# Mutating a minibinder against a bacterial iron-molybdenum cofactor biosynthesis domain

Target sequence: MQIEHTKRPNVAVASFSGIEVDLHIGHARQLLIYGPGENGVVSMLGARSTPEPGGGEARWKALAEVLTDCFALLTSGAGPKPIKVLEDQDIDVFITEGNIKGAVDIVFGGGK

Starting binder, 63 residues: NGQLERDQRRLAELYRMLKRMAKRIQASSGPAPRELREVERARAEYLPLLMKVQRAEREEAAQ

The two are predicted to dock like this:
Amino acid sequence: MQIEHTKRPNVAVASFSGIEVDLHIGHARQLLIYGPGENGVVSMLGARSTPEPGGGEARWKALAEVLTDCFALLTSGAGPKPIKVLEDQDIDVFITEGNIKGAVDIVFGGGK
Amino acid sequence: NGQLERDQRRLAELYRMLKRMAKRIQASSGPAPRELREVERARAEYLPLLMKVQRAEREEAAQ
Repeated sequence: MQIEHTKRPNVAVASFSGIEVDLHIGHARQLLIYGPGENGVVSMLGARSTPEPGGGEARWKALAEVLTDCFALLTSGAGPKPIKVLEDQDIDVFITEGNIKGAVDIVFGGGK
Repeated sequence: NGQLERDQRRLAELYRMLKRMAKRIQASSGPAPRELREVERARAEYLPLLMKVQRAEREEAAQ
């Protein structure tokens, strides 16, 4: 049985504060990366720079290429264009707010 | 260990600071540049410390 998340084990989070999902993707210069790592426990793995603003759809395609290890993006807001481009590349966009740990736990199946 | 406990205490303090500052900024229609810089400074300490504590906690659990 193939598990899709084996190839994309991580989640990207847009966060200004570092503790909550509180940033629109259009304003995110950096994304926090959460995932199981080597030991299987979901935790923050690091931060990753995003492409420069401008360029329209090309910016969002470049973002999708930065996030090839991610199955989802958590953000407090996104327009229809980034959503379409990311979802076309198997990155689900979740518009949410609140504590990062809780939101990430839900996405990894802890609270559904 | 004592270092992990001190780091955990500092992490909790930074989390509370960030929570208060983020709530204030969300309630504001135009946060001052100083307020934004304060968040950036606290965030810059918080994130590396979070990763350090996470690593130390895993090492404790593996022993």

The target is a bacterial dinitrogenase iron-molybdenum cofactor biosynthesis domain-containing protein. The site includes its loop residues S15 to E20, D22 and N39, and its strand residues Q30, L32, Y34 and S43 to G46. Two binder helices face this surface.

All structures and binding effects here are computed, and nothing has been measured. Each round mutates the template, meaning the best design so far. Residues belong to the binder unless marked as the target's.

## Round 1

K19A shortens a helix 1 lysine that rests against target I19. Predicted binding is essentially unchanged, and the template stays. Alanine only grazes the isoleucine, which suggests that the lysine's contact contributes little.

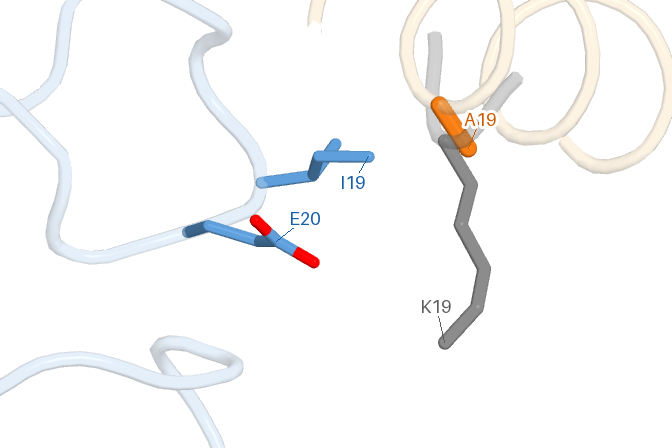
K19A beside target I19 and E20, with the old side chain in gray, the new one in orange and target residues in blue. Only one of the repeated predictions is pictured each time, with dashes for its possible hydrogen bonds; the description keeps to bonds found in a majority of the models.

## Round 2

Y15S+L50F changes both helices. Y15, on helix 1, packs against target I19 and hydrogen-bonds to target N99, while L50, on helix 2, lies against target M44.

The pair is strongly disfavored by the calculation and is dropped. No reliable binding pose emerges. Serine may leave a gap, or phenylalanine may crowd the methionine, but the effects cannot be separated.

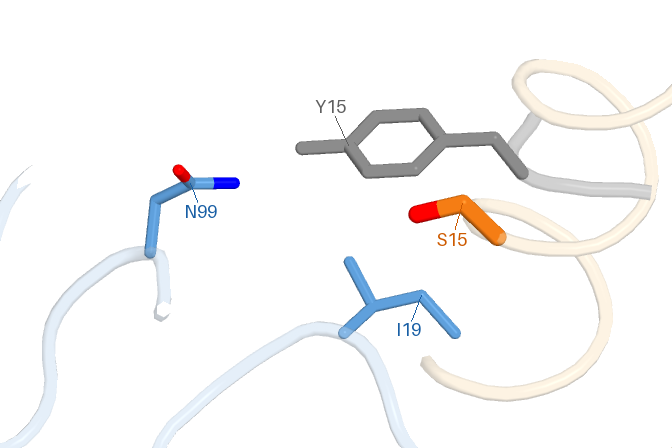
Y15S with target I19 and N99.

## Round 3

In I25T+Q54N, the helix 1 isoleucine starts out against target F16, and the helix 2 glutamine hydrogen-bonds to the backbone of target M44.

These mutations are predicted to diminish binding sharply, so the template stands. The binder's placement becomes uncertain. Threonine offers the aromatic ring less nonpolar surface, and the shorter asparagine may not reach the strand.

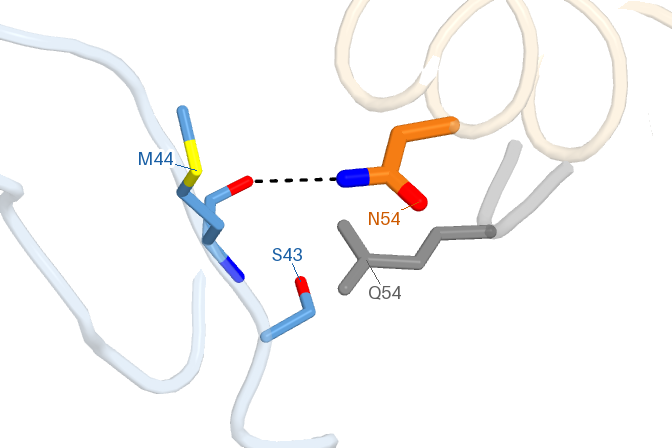
Q54N with target S43 and M44.

## Round 4

L18I+L50F alters the helix 1 leucine touching target I19 and the helix 2 leucine touching target M44.

The calculation strongly disfavors the variant, which is set aside. It has no dependable pose. L50F is shared with round 2 and is therefore a suspect, although isoleucine's branch near the backbone could also strain helix 1.

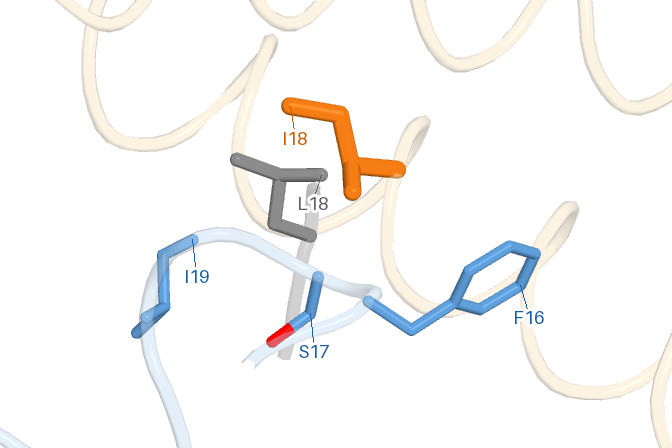
L18I with target F16, S17 and I19.

## Round 5

Y15F+R58P removes the hydroxyl that bonds to target N99 and replaces a helix 2 arginine lying against target N39.

A large destabilization of the complex is predicted, and neither mutation is kept. F15 still meets target I19 but lacks the hydrogen bond. P58 makes no lasting contact, and L50 loses target M44. Proline may distort the end of helix 2, though its share of the loss is unknown.

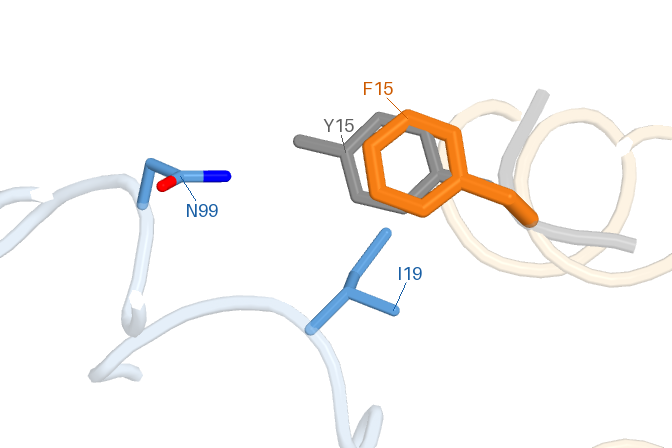
Y15F with target I19 and N99.

## Round 6

L18H+R43S replaces a leucine against target I19 and an arginine on helix 2. R43 hydrogen-bonds to target Q30 and the backbone of target S15 and F16, and also packs against target S17.

Together they are predicted to diminish binding greatly, and the template is retained. The model cannot place the binder with confidence. Serine is probably too short for the arginine's network, and histidine may suit the nonpolar contact poorly.

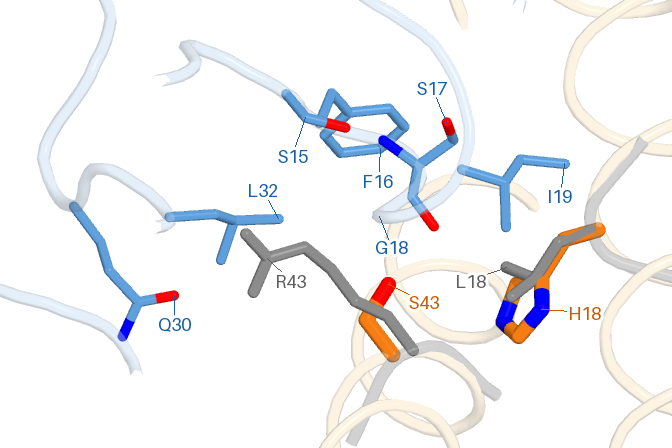
R43S and L18H overlaid on the template's pose, near target S15 to I19, Q30 and L32.

## Round 7

Y15D puts a short acidic side chain where tyrosine contacts target I19 and N99.

This mutation is heavily disfavored by the calculation and is discarded. With no trustworthy pose, the reason is a guess: aspartate may bring charge close to the isoleucine while offering little carbon to pack against it.

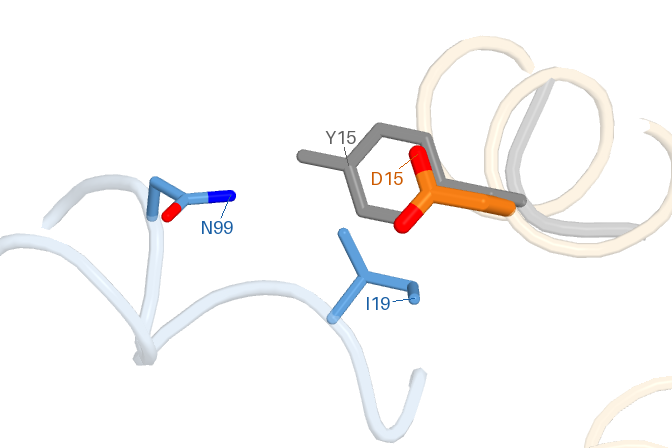
Y15D with target I19 and N99.

## Round 8

R43H changes only the arginine that bonds to target S15, F16 and Q30.

The complex is predicted to be severely destabilized, so R43 stays. No clear pose is found. Histidine can donate hydrogen bonds, but it probably lacks the reach and the multiple donors that let arginine bridge loop and strand.

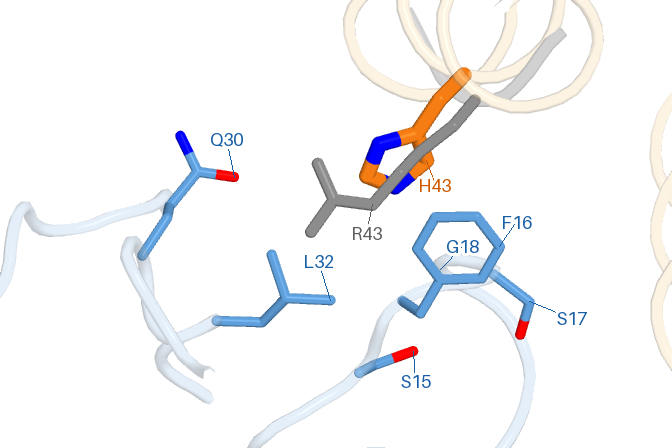
R43H overlaid on the template's pose, near target S15 to G18, Q30 and L32.

## Round 9

A56G removes a methyl group from a helix 2 position with no steady target contact.

The calculation favors it, and it joins the template. G56 does not engage the target either, and K19 slips to a marginal touch on target I19. The contacts do not explain the gain.

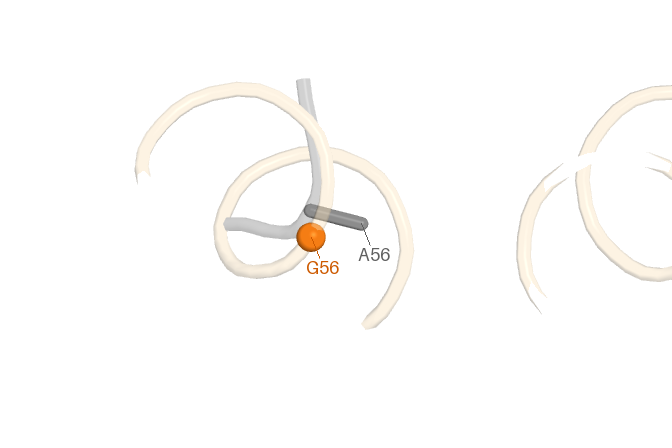
A56G, with no target residue near enough to be drawn.

## Round 10

K19I+I25T changes two helix 1 residues that now only brush the target, K19 at target I19 and I25 at target F16.

Predicted binding diminishes steeply, and the A56G template remains. The pose is unresolved. Both variants containing I25T have fared badly, hinting that position 25 prefers a nonpolar residue, but neither isolates it.

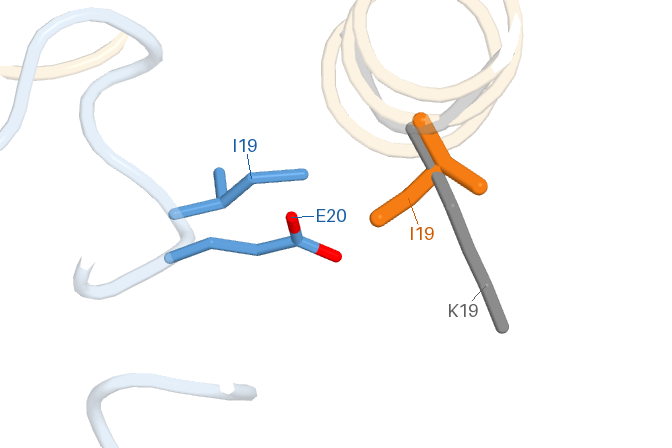
K19I overlaid on the template's pose, near target I19 and E20.

## Round 11

K19F substitutes an aromatic ring for the lysine that grazes target I19.

It is predicted to destabilize the complex greatly and is not adopted. The binder has no well-defined placement, so contacts offer no explanation. Added nonpolar bulk alone does not appear to help in this template.

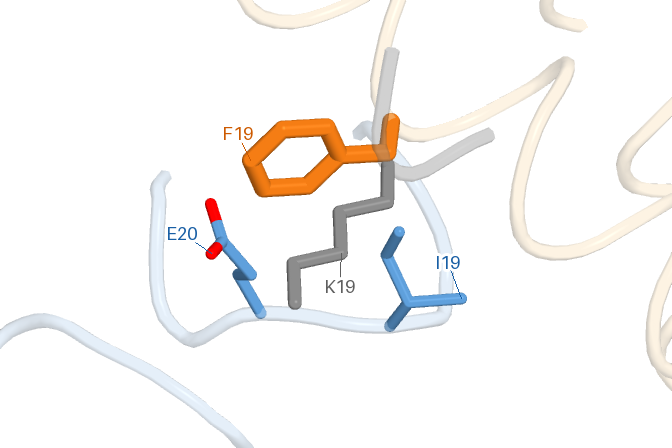
K19F with target I19 and E20.

## Round 12

K19F+V39H combines the same substitution near target I19 with a change to the helix 2 valine that packs against target F16.

The pair is predicted to boost binding and becomes the template. F19 packs against target I19 and E20. H39 keeps the contact with target F16 and adds a hydrogen bond to its backbone. A22 now meets target F16 and S17, and K23 forms a salt bridge with target E20, while L36 loses target F16.

Comparison with round 11 shows that V39H makes the difference when F19 is present. Its hydrogen bond may settle the loop in a position that accommodates the ring. V39H alone is untested.

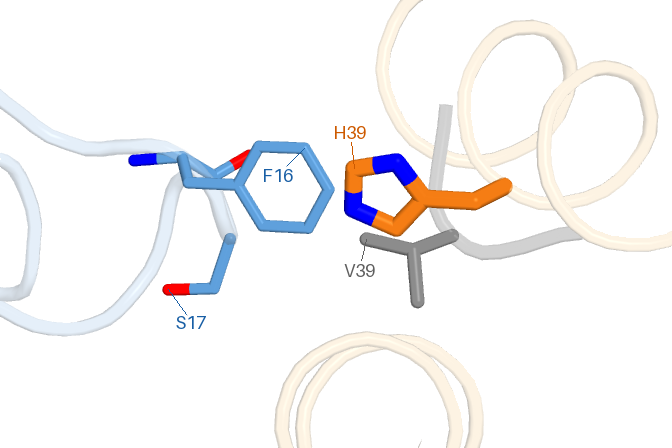
V39H with target F16 and S17.

## Round 13

F19Y+E40Y adds a hydroxyl to the ring against target I19 and E20, and replaces a helix 2 glutamate with no persistent target contact.

The calculation disfavors this by a wide margin, leaving the template unchanged. Y19 keeps target I19 but loses target E20, and Y40 gains target F16. Either tyrosine might disturb the fit around the loop, and an added contact evidently guarantees no predicted gain.

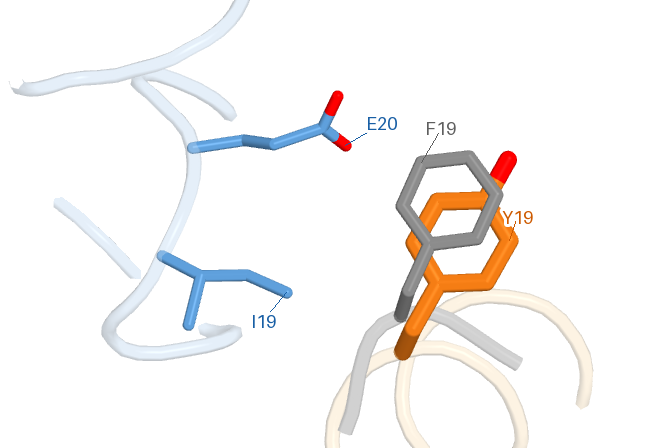
F19Y with target I19 and E20.

## Round 14

R43H+Y46N alters neighbors on helix 2: the arginine bonded to target S15, F16 and Q30, and a tyrosine against target I19.

The variant is predicted to diminish binding drastically and is dropped. It yields no convincing pose. R43H was already damaging alone in round 8, so little can be concluded about Y46N.

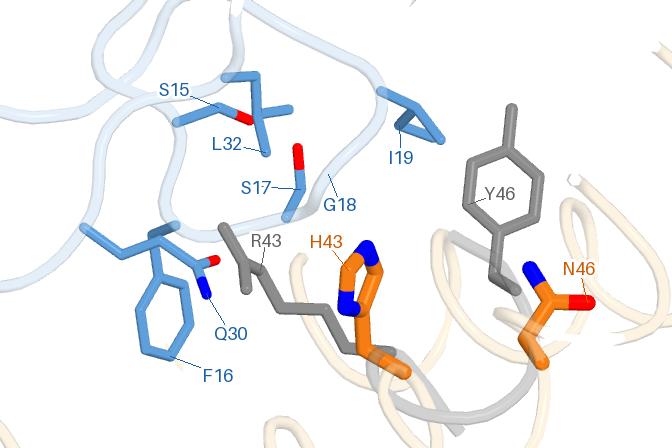
R43H and Y46N overlaid on the template's pose, near target S15 to I19, Q30 and L32.

## Round 15

Y15E+A22S acts on helix 1, where Y15 contacts target I19 and N99, and A22 sits against target F16 and S17.

These mutations are predicted to stabilize the complex, and both enter the template. E15 packs against target I19 without the hydrogen bond to target N99. S22 keeps alanine's partners, and L18 loses target I19.

The tyrosine's hydrogen bond is thus dispensable here. Glutamate's longer chain may pack while holding its charge farther out than aspartate could, but the template has also changed since round 7. The contacts do not explain the gain, and neither mutation can be credited alone.

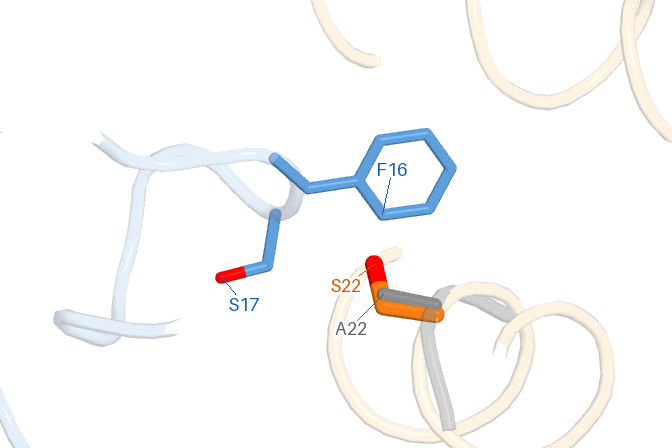
A22S with target F16 and S17.

## Round 16

L18V+K23S shortens a leucine that skims target S17 and the lysine paired with target E20.

The result is strongly disfavored by the calculation, and the template holds. V18 packs against target S17 and I19, and R43 gains packing against target F16, but S23 has no stable contact. H39 loses its backbone hydrogen bond, and L50 and Q54 no longer pack against target M44. Losing the salt bridge, or repacking at position 18, may shift the whole binder.

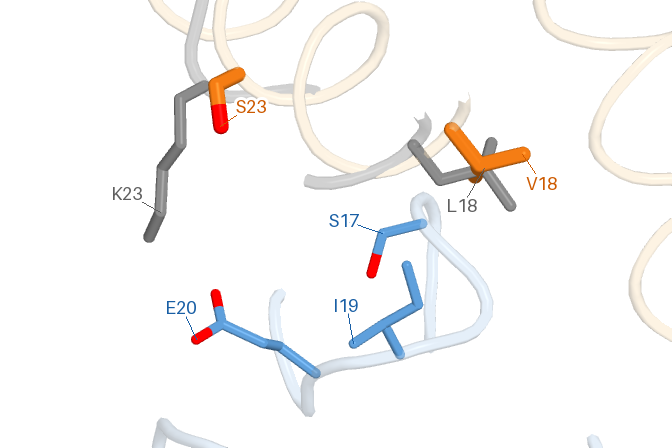
L18V and K23S with target S17, I19 and E20.

## Round 17

Y46N+L50V shrinks two helix 2 residues, Y46 against target G18 and I19, and L50 against target M44.

A large drop in binding is predicted, and the pair is not kept. No reliable pose remains. Smaller side chains plausibly leave gaps over loop and strand, though either mutation could dominate.

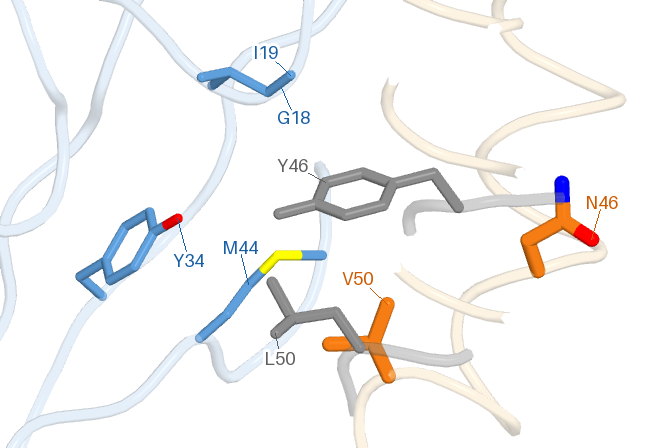
L50V and Y46N with target G18, I19, Y34 and M44.

## The final design

The best design comes from round 15 and carries Y15E+K19F+A22S+V39H+A56G. The calculation favors it far above the starting binder and models its interface with confidence.

Final sequence: NGQLERDQRRLAELERMLFRMSKRIQASSGPAPRELREHERARAEYLPLLMKVQRGEREEAAQ

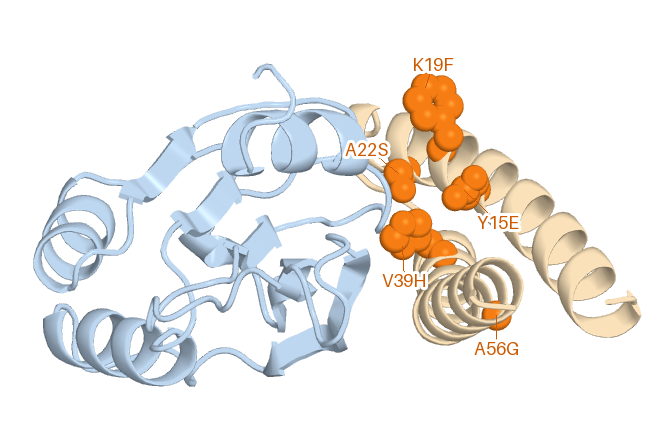
The final complex, with the target in pale blue, the binder in pale orange and side chains that differ from the start as orange spheres.

## What this target wants

The predictions favor a binder that grips the target's S15 to E20 loop through both packing and backbone hydrogen bonds. Arginine at position 43 has the clearest support, linking that loop to target Q30. Histidine at 39 adds a bond to the backbone of target F16, and phenylalanine at 19 is favored only in its company.

Target F16 is also covered by S22, I25 and Q26, with Q26 bonding to the backbone of target D22. Target I19 takes the rings of F19 and Y46 and the carbon chain of E15, while K23 supplies a positive partner for target E20. On the strands, the modelled interface places nonpolar L47, L50 and M51 around target M44, with Q54 reaching its backbone.

The calculations argue against histidine at 43, aspartate at 15 and F19 without H39. More tentatively, since the evidence comes from paired mutations, they disfavor resizing L50, shortening K23, Y46 or Q54, making I25 polar, and putting proline in helix 2.